Side-chain replacements in a nanobody against a HEPN domain protein

The surface covered by the nanobody was mainly one face of a helix near the target's amino terminus, together with an adjoining patch of helix and loop rich in aromatic residues. The target was a HEPN domain-containing protein from Planctomycetota, possibly a single domain of it. All structures and binding changes described here were predicted by computation, not observed.

Target sequence: MSLSDVQRRHIVEVRLANAEQMLVDASNMLDGGSLRSAANRCYYAVFYAASALAMRDNRTFHKHSGVISYFDAAYVKTGRLSKELGGIIRRAFDQRCETDYDDLVELRRDEVSETLQQARRFVAEVKSLLQTT

Starting nanobody: QVQLQESGGGSVQAGGSLRLSCVASGSNFRFDVMDWYRQAPGKQRELVAGITIFGTITYGDFVKGRFTISRDNAKNTVYLQMDSLKPEDTAVYYCAALRDRNGIPVDLYWGHGTQVTVSS

A model of the two together, with the target as the first chain:
């Protein structure tokens, strides 16, 4: 049985709220010097926002890469969102893969701070798009 | 697996009140969007009320302030307080839970339903 329109809207809301919470967590972890954890939260903030768009479009996927590819095809390549956002989510996904596999990867505070700023921009732009329908 | 059990249905005269409960089994109820739906004979299932994990509530247009949804995460329970009942409210009432799996698939679970009958 497929989701109703109301059910989809509620999941979109949940995913956006999770994205916002991840940004808060990332900021707190960055302030506490937990750089890997902060970067991880930045990725999930961006990912939850992209997956909220997918849910609004009644699209579901079983892998993170499916959500990312859909976001690029449906929003970036069409010009509905800037190509800079495509870069943000792709870099965040690649960085998550690197840090998850290699404990020796070093992160700098200024790099993670920039990642957080980019994640905040990503989430804000997706929220704006969802509000204007 | 999540199992949902509704209770509190029954027969009542028009103008009366009923309180439905839906108890969810399993962990993580506090992360589920919870809905009430109803289905009268020969009609399609329609939304009565929904409540998100943040307390955002949606009501079907026919509710017009007569019903109130709430949740108690400590008891894994969602409630539907139904006041000023009308014969038109006669239906089987279903609880639904939507479990978002970290932004990828959404699992949808339905209860077995509880009958509400409102006589004039």

Numbering runs sequentially along each chain rather than following an antibody scheme. Each variant was built on, and compared with, the best design so far, called the baseline.

1. Glutamate was put in place of Leu98 and valine in place of Leu108, both in the nanobody's CDR3. Leu98 had packed against the target's Leu3, Gln7 and Ile11, and Leu108 against Leu3. The pair was predicted to weaken binding and was dropped. No reliable pose emerged, but a charge and a shorter side chain may both have suited this greasy patch poorly.

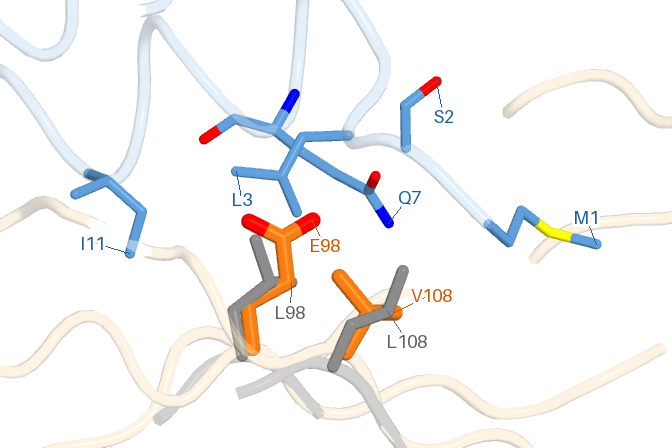
Glu98 and Val108 are laid onto the baseline pose near target Leu3, Gln7 and Ile11, with old side chains gray, new ones orange and target residues blue. Only one of the repeated predictions is pictured each time, with dashes for its possible hydrogen bonds; the description keeps to bonds found in a majority of the models.

2. Arginine went in place of Gly50, a CDR2 residue that only grazed the target's His10. The variant was predicted to bind worse and was discarded. Its placement was uncertain; possibly there was no room for so long a side chain.

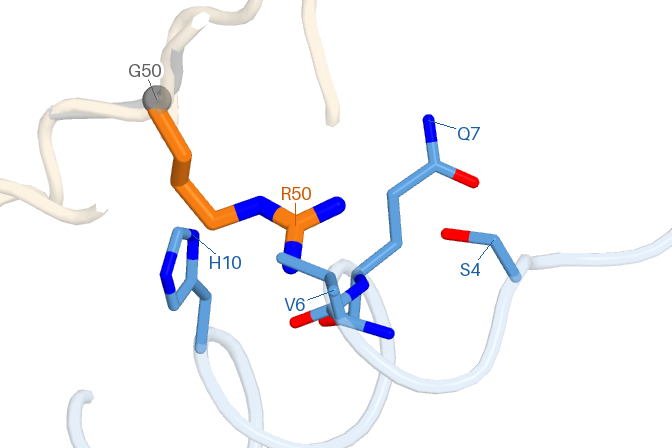
Arg50 is laid onto the baseline pose near target Val6, Gln7 and His10.

3. Tryptophan in place of Ile53 was combined with glutamine in place of Asp100. In CDR2, Ile53 had rested on the target's Val14; in CDR3, Asp100 had packed against Ile11 and Arg15 and formed a salt bridge with the latter. Together they were predicted to diminish binding, and neither was kept. Without a dependable pose, added bulk and lost charge remained equally plausible causes.

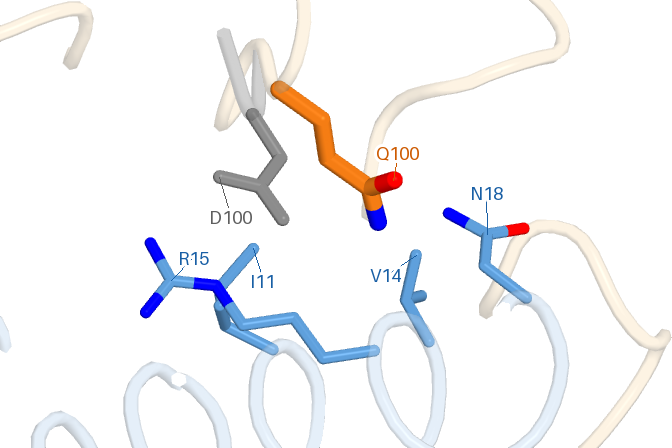
Gln100 is laid onto the baseline pose near target Ile11 and Arg15.

4. Leucine was tried in place of Ile104, which touched the target's Phe47, Phe61, His62 and His64 and hydrogen-bonded through its backbone to Arg15. This CDR3 replacement was predicted to strengthen binding greatly and entered the baseline. Leu104 retained the backbone bond and lay against His62, Lys63 and His64. The nanobody's Pro105 gained contact with Phe61 and His62, while its Gly103 lost a bond to Arg15. Moving the side-chain branch away from the backbone may have let the loop settle differently.

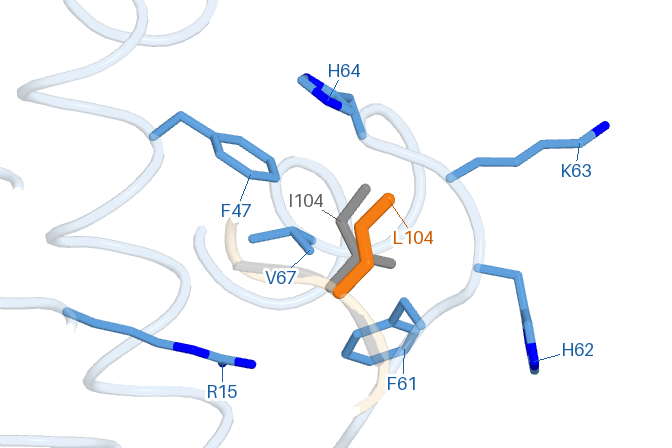
Leucine replaces Ile104 beside target Phe47, His62, Lys63 and His64.

5. Isoleucine took the place of Pro105, which now rested on the target's Phe61 and His62. It was predicted to boost binding and was carried forward. Ile105 touched only His62, but its neighbors adjusted: Gly103 regained its bond to target Arg15, Leu104 reached Phe47, and Asn102 lost a hydrogen bond to Tyr48. Removing proline's ring probably freed the backbone to rearrange.

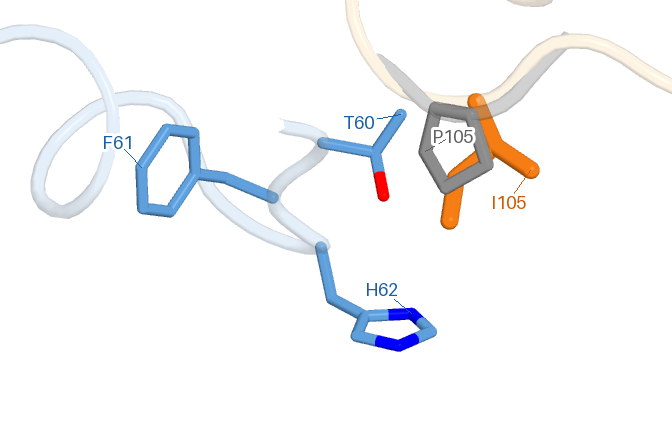
Isoleucine replaces Pro105 near target Thr60, Phe61 and His62.

6. Aspartate was placed at CDR3 position 102, where asparagine just brushed the target's Phe47 and Tyr48. Predicted binding was essentially unchanged, so the baseline stood. Asp102 remained equally peripheral, which probably made its charge unimportant, although the nanobody's Leu108 lost contact with target Leu3.

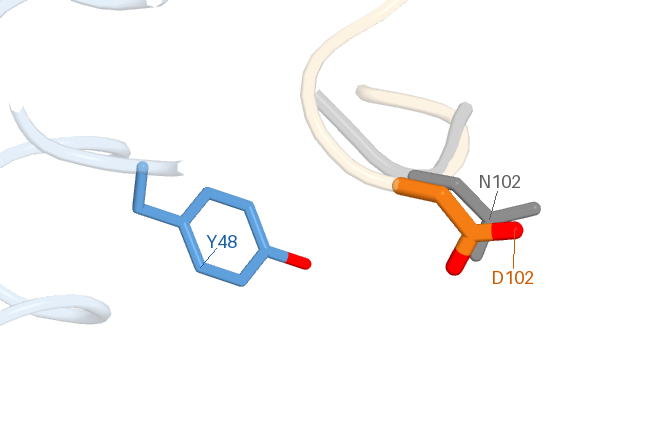
Aspartate replaces Asn102 near target Tyr48.

7. Tyrosine in place of Phe54 accompanied arginine in place of Asp100. Phe54, in CDR2, had covered the target's Val14 and Ala17, and Asp100 had paired with Arg15. The combination was predicted to weaken binding sharply and was rejected. No trustworthy pose resulted. Repulsion between two arginines was a likely cause, though this variant could not separate the replacements.

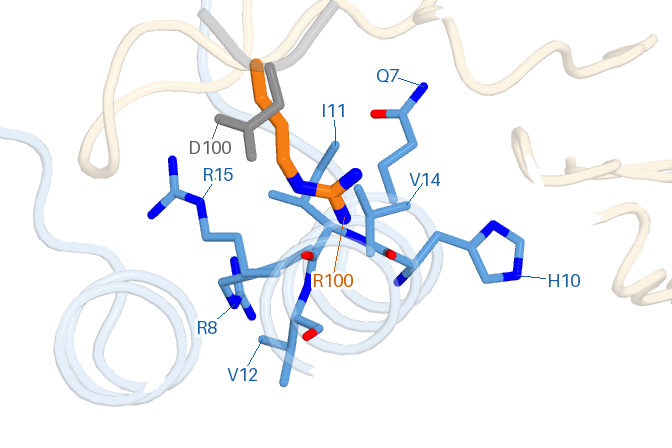
Arg100 is laid onto the baseline pose near target Ile11 and Arg15.

8. Serine alone went in place of Asp100, the salt-bridge partner of the target's Arg15. This variant was predicted to bind worse and was set aside. Ser100 still touched Ile11 and hydrogen-bonded to Arg15, suggesting that a neutral bond could not substitute for the charge pair.

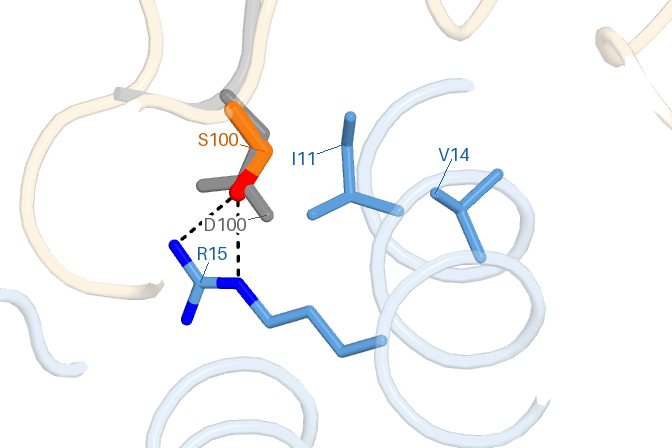
Serine replaces Asp100 beside target Ile11 and Arg15.

9. Tyrosine in place of Phe54 was paired with aspartate in place of Asn102. The old residues had respectively covered the target's Val14 and Ala17 and skimmed Phe47 and Tyr48. The pair was predicted to strengthen binding, and both joined the baseline. Tyr54 preserved the ring's contacts and added packing and a hydrogen bond with target Asn18. Since Asp102 stayed peripheral and had made no difference alone, tyrosine probably supplied the gain.

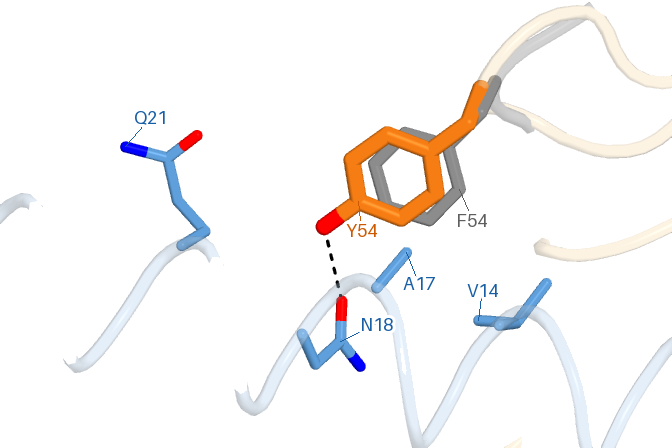
Tyrosine replaces Phe54 near target Val14, Ala17 and Asn18.

10. Lysine was put in place of Asp100, which lay against the target's Ile11 and Arg15. It was predicted to diminish binding greatly and was not retained. The model found no convincing pose. As with arginine, a positive charge facing Arg15 had probably turned attraction into repulsion.

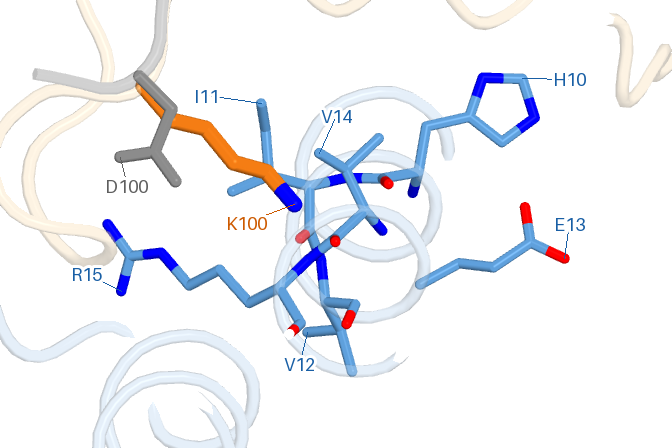
Lys100 is laid onto the baseline pose near target Ile11 and Arg15.

11. Phenylalanine returned in place of Tyr54, and isoleucine in place of Leu104. Tyr54 had engaged the target's Val14, Ala17 and Asn18, and Leu104 its Phe47, His62, Lys63 and His64. The variant was predicted to bind far worse, and the baseline was kept. Phe54 lost Asn18, Ile104 traded Lys63 for Phe61, and Ile105 lost a contact with target Thr60. Backbone bonds appeared from Ile104 to Arg15 and from Gly103 to Ser51, apparently without compensating. Either reversal could have contributed.

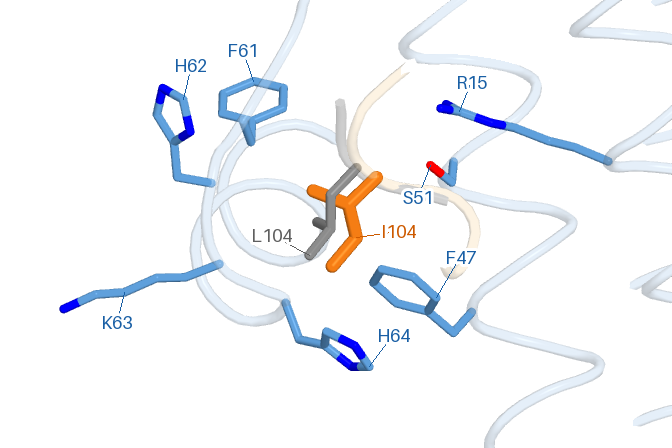
Isoleucine replaces Leu104 near target Phe47, Phe61, His62 and His64.

12. Glutamine went in place of Gly103, whose backbone bonded to the target's Arg15. Binding was predicted to stay about level, and glycine remained. Gln103 kept that bond, added hydrogen bonds to Ser51 and Asn18, and packed against Arg15, Asn18 and Tyr48. However, Asp100 lost its packing on target Arg15, and Leu104 its contact with His62, perhaps canceling the gains.

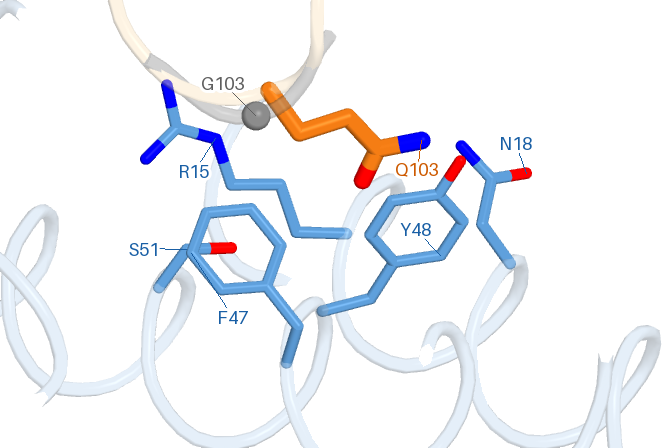
Glutamine replaces Gly103 among target Arg15, Asn18, Tyr48 and Ser51.

13. Isoleucine in place of Val33 was combined with valine in place of Leu104. Val33, in CDR1, had touched the target's His10 and Ile11, and Leu104 its Phe47 and residues 62 to 64. No appreciable change in binding was predicted, and neither was adopted. Ile33 had the same partners, Val104 lost His64, Ile105 lost Thr60, and Gly103 gained a backbone bond to Ser51. Valine branches next to the backbone as isoleucine does, so branching alone seemed not to explain leucine's earlier advantage.

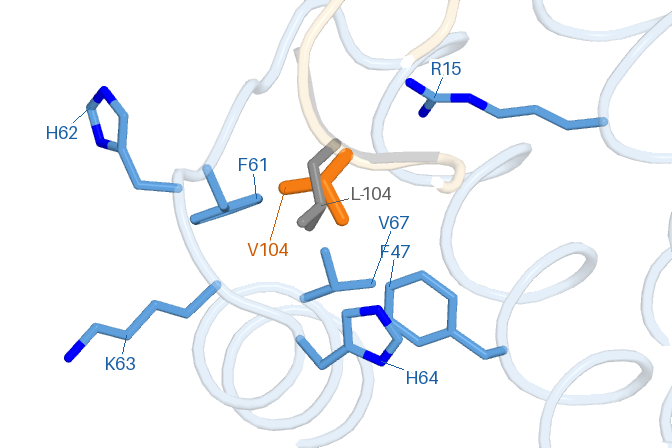
Valine replaces Leu104 near target Phe47, His62 and Lys63.

14. Isoleucine in place of Val33 now accompanied glycine in place of Tyr54. The old side chains had contacted the target's His10 and Ile11, and its Val14, Ala17 and Asn18, respectively. This variant was predicted to bind about as well as the baseline, which stood. Ile33 kept valine's contacts, while Gly54 made no lasting ones. The contacts did not explain this tolerance, but Tyr54 appeared dispensable, at least alongside Ile33.

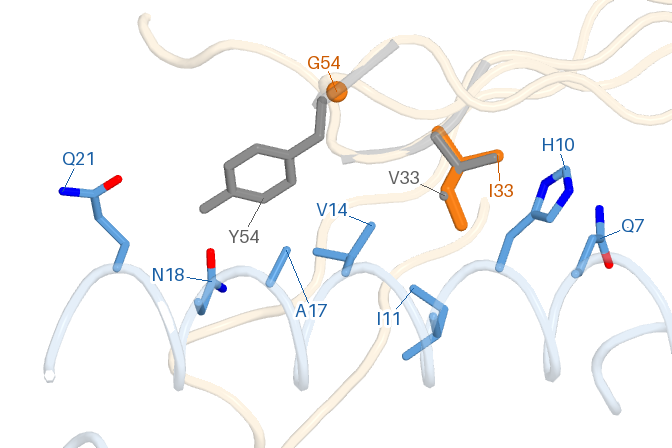
Ile33 and Gly54 replace valine and tyrosine along target His10, Ile11, Val14, Ala17 and Asn18.

15. Lysine was tried in place of Leu104, which lay against the target's Phe47, His62, Lys63 and His64. Predicted binding was much the same, and leucine stayed. Lys104 held all those partners except His62, and Ile105 lost Thr60. Lysine's hydrocarbon stem may have stood in for leucine while its charge reached solvent.

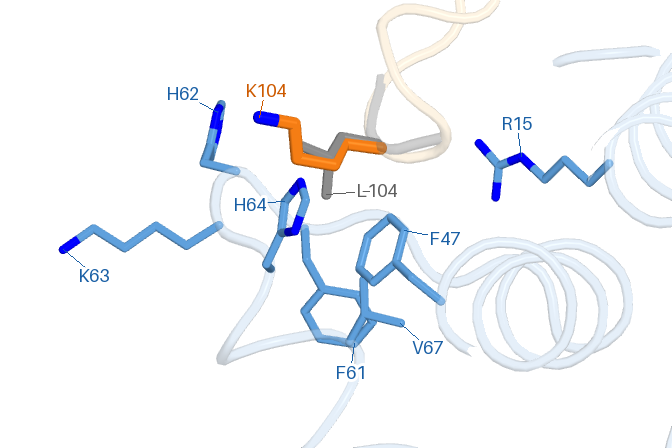
Lysine replaces Leu104 near target Phe47, Lys63 and His64.

16. Serine took the place of Thr58, a CDR2 residue that packed on the target's Val6 and hydrogen-bonded to His10. The replacement was predicted to weaken binding and was dropped. Ser58 preserved the bond but lost Val6, and Tyr54 no longer packed on target Asn18. Threonine's methyl group had probably helped seat the loop.

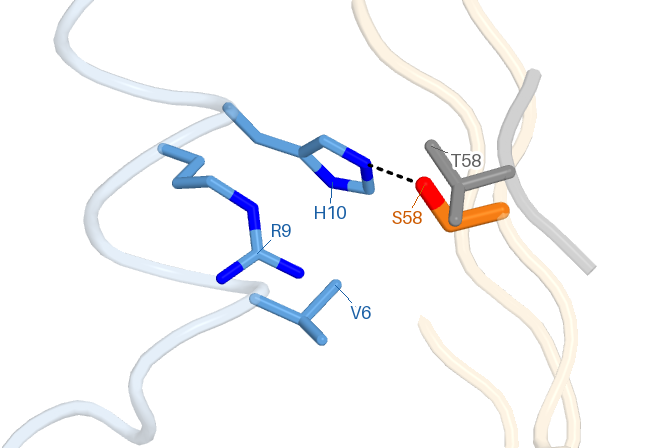
Serine replaces Thr58 near target Val6 and His10.

The best design was variant 9, carrying Tyr54, Asp102, Leu104 and Ile105. It had a confidently modeled interface and was predicted to bind far better than the starting nanobody.

Final nanobody: QVQLQESGGGSVQAGGSLRLSCVASGSNFRFDVMDWYRQAPGKQRELVAGITIYGTITYGDFVKGRFTISRDNAKNTVYLQMDSLKPEDTAVYYCAALRDRDGLIVDLYWGHGTQVTVSS

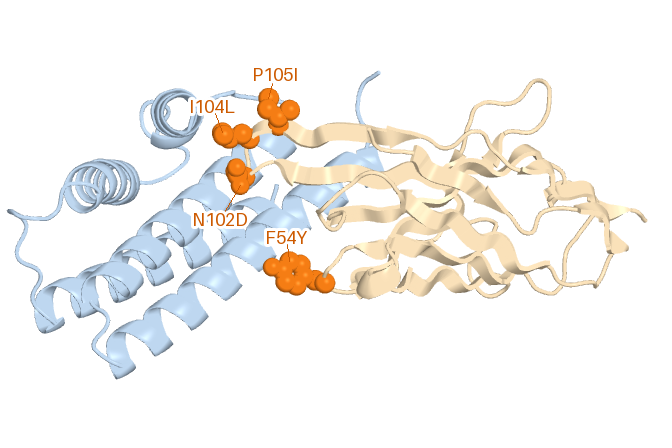
The final complex shows the target in pale blue, the nanobody in pale orange and the changed side chains as orange spheres.

Overall, the predictions favored a binder with aspartate at 100, facing the target's Arg15, and threonine at 58, contacting both Val6 and His10. Nonpolar Leu98, Val106 and Leu108 covered the target's Leu3 and its surroundings, while Asp35, Tyr37 and Thr56 supplied untested hydrogen bonds to Gln7, Ser4 and Glu13. Near the target's Phe47 and His62 loop, the predictions preferred leucine to isoleucine at 104, though lysine was tolerated, as was valine alongside Ile33, and isoleucine to proline at 105. Tyrosine at 54 seemed preferable to phenylalanine without being essential, and positions 102 and 103 were permissive. The changes to avoid were a positive charge or serine at 100, arginine at 50, serine at 58, and glutamate at 98 combined with valine at 108.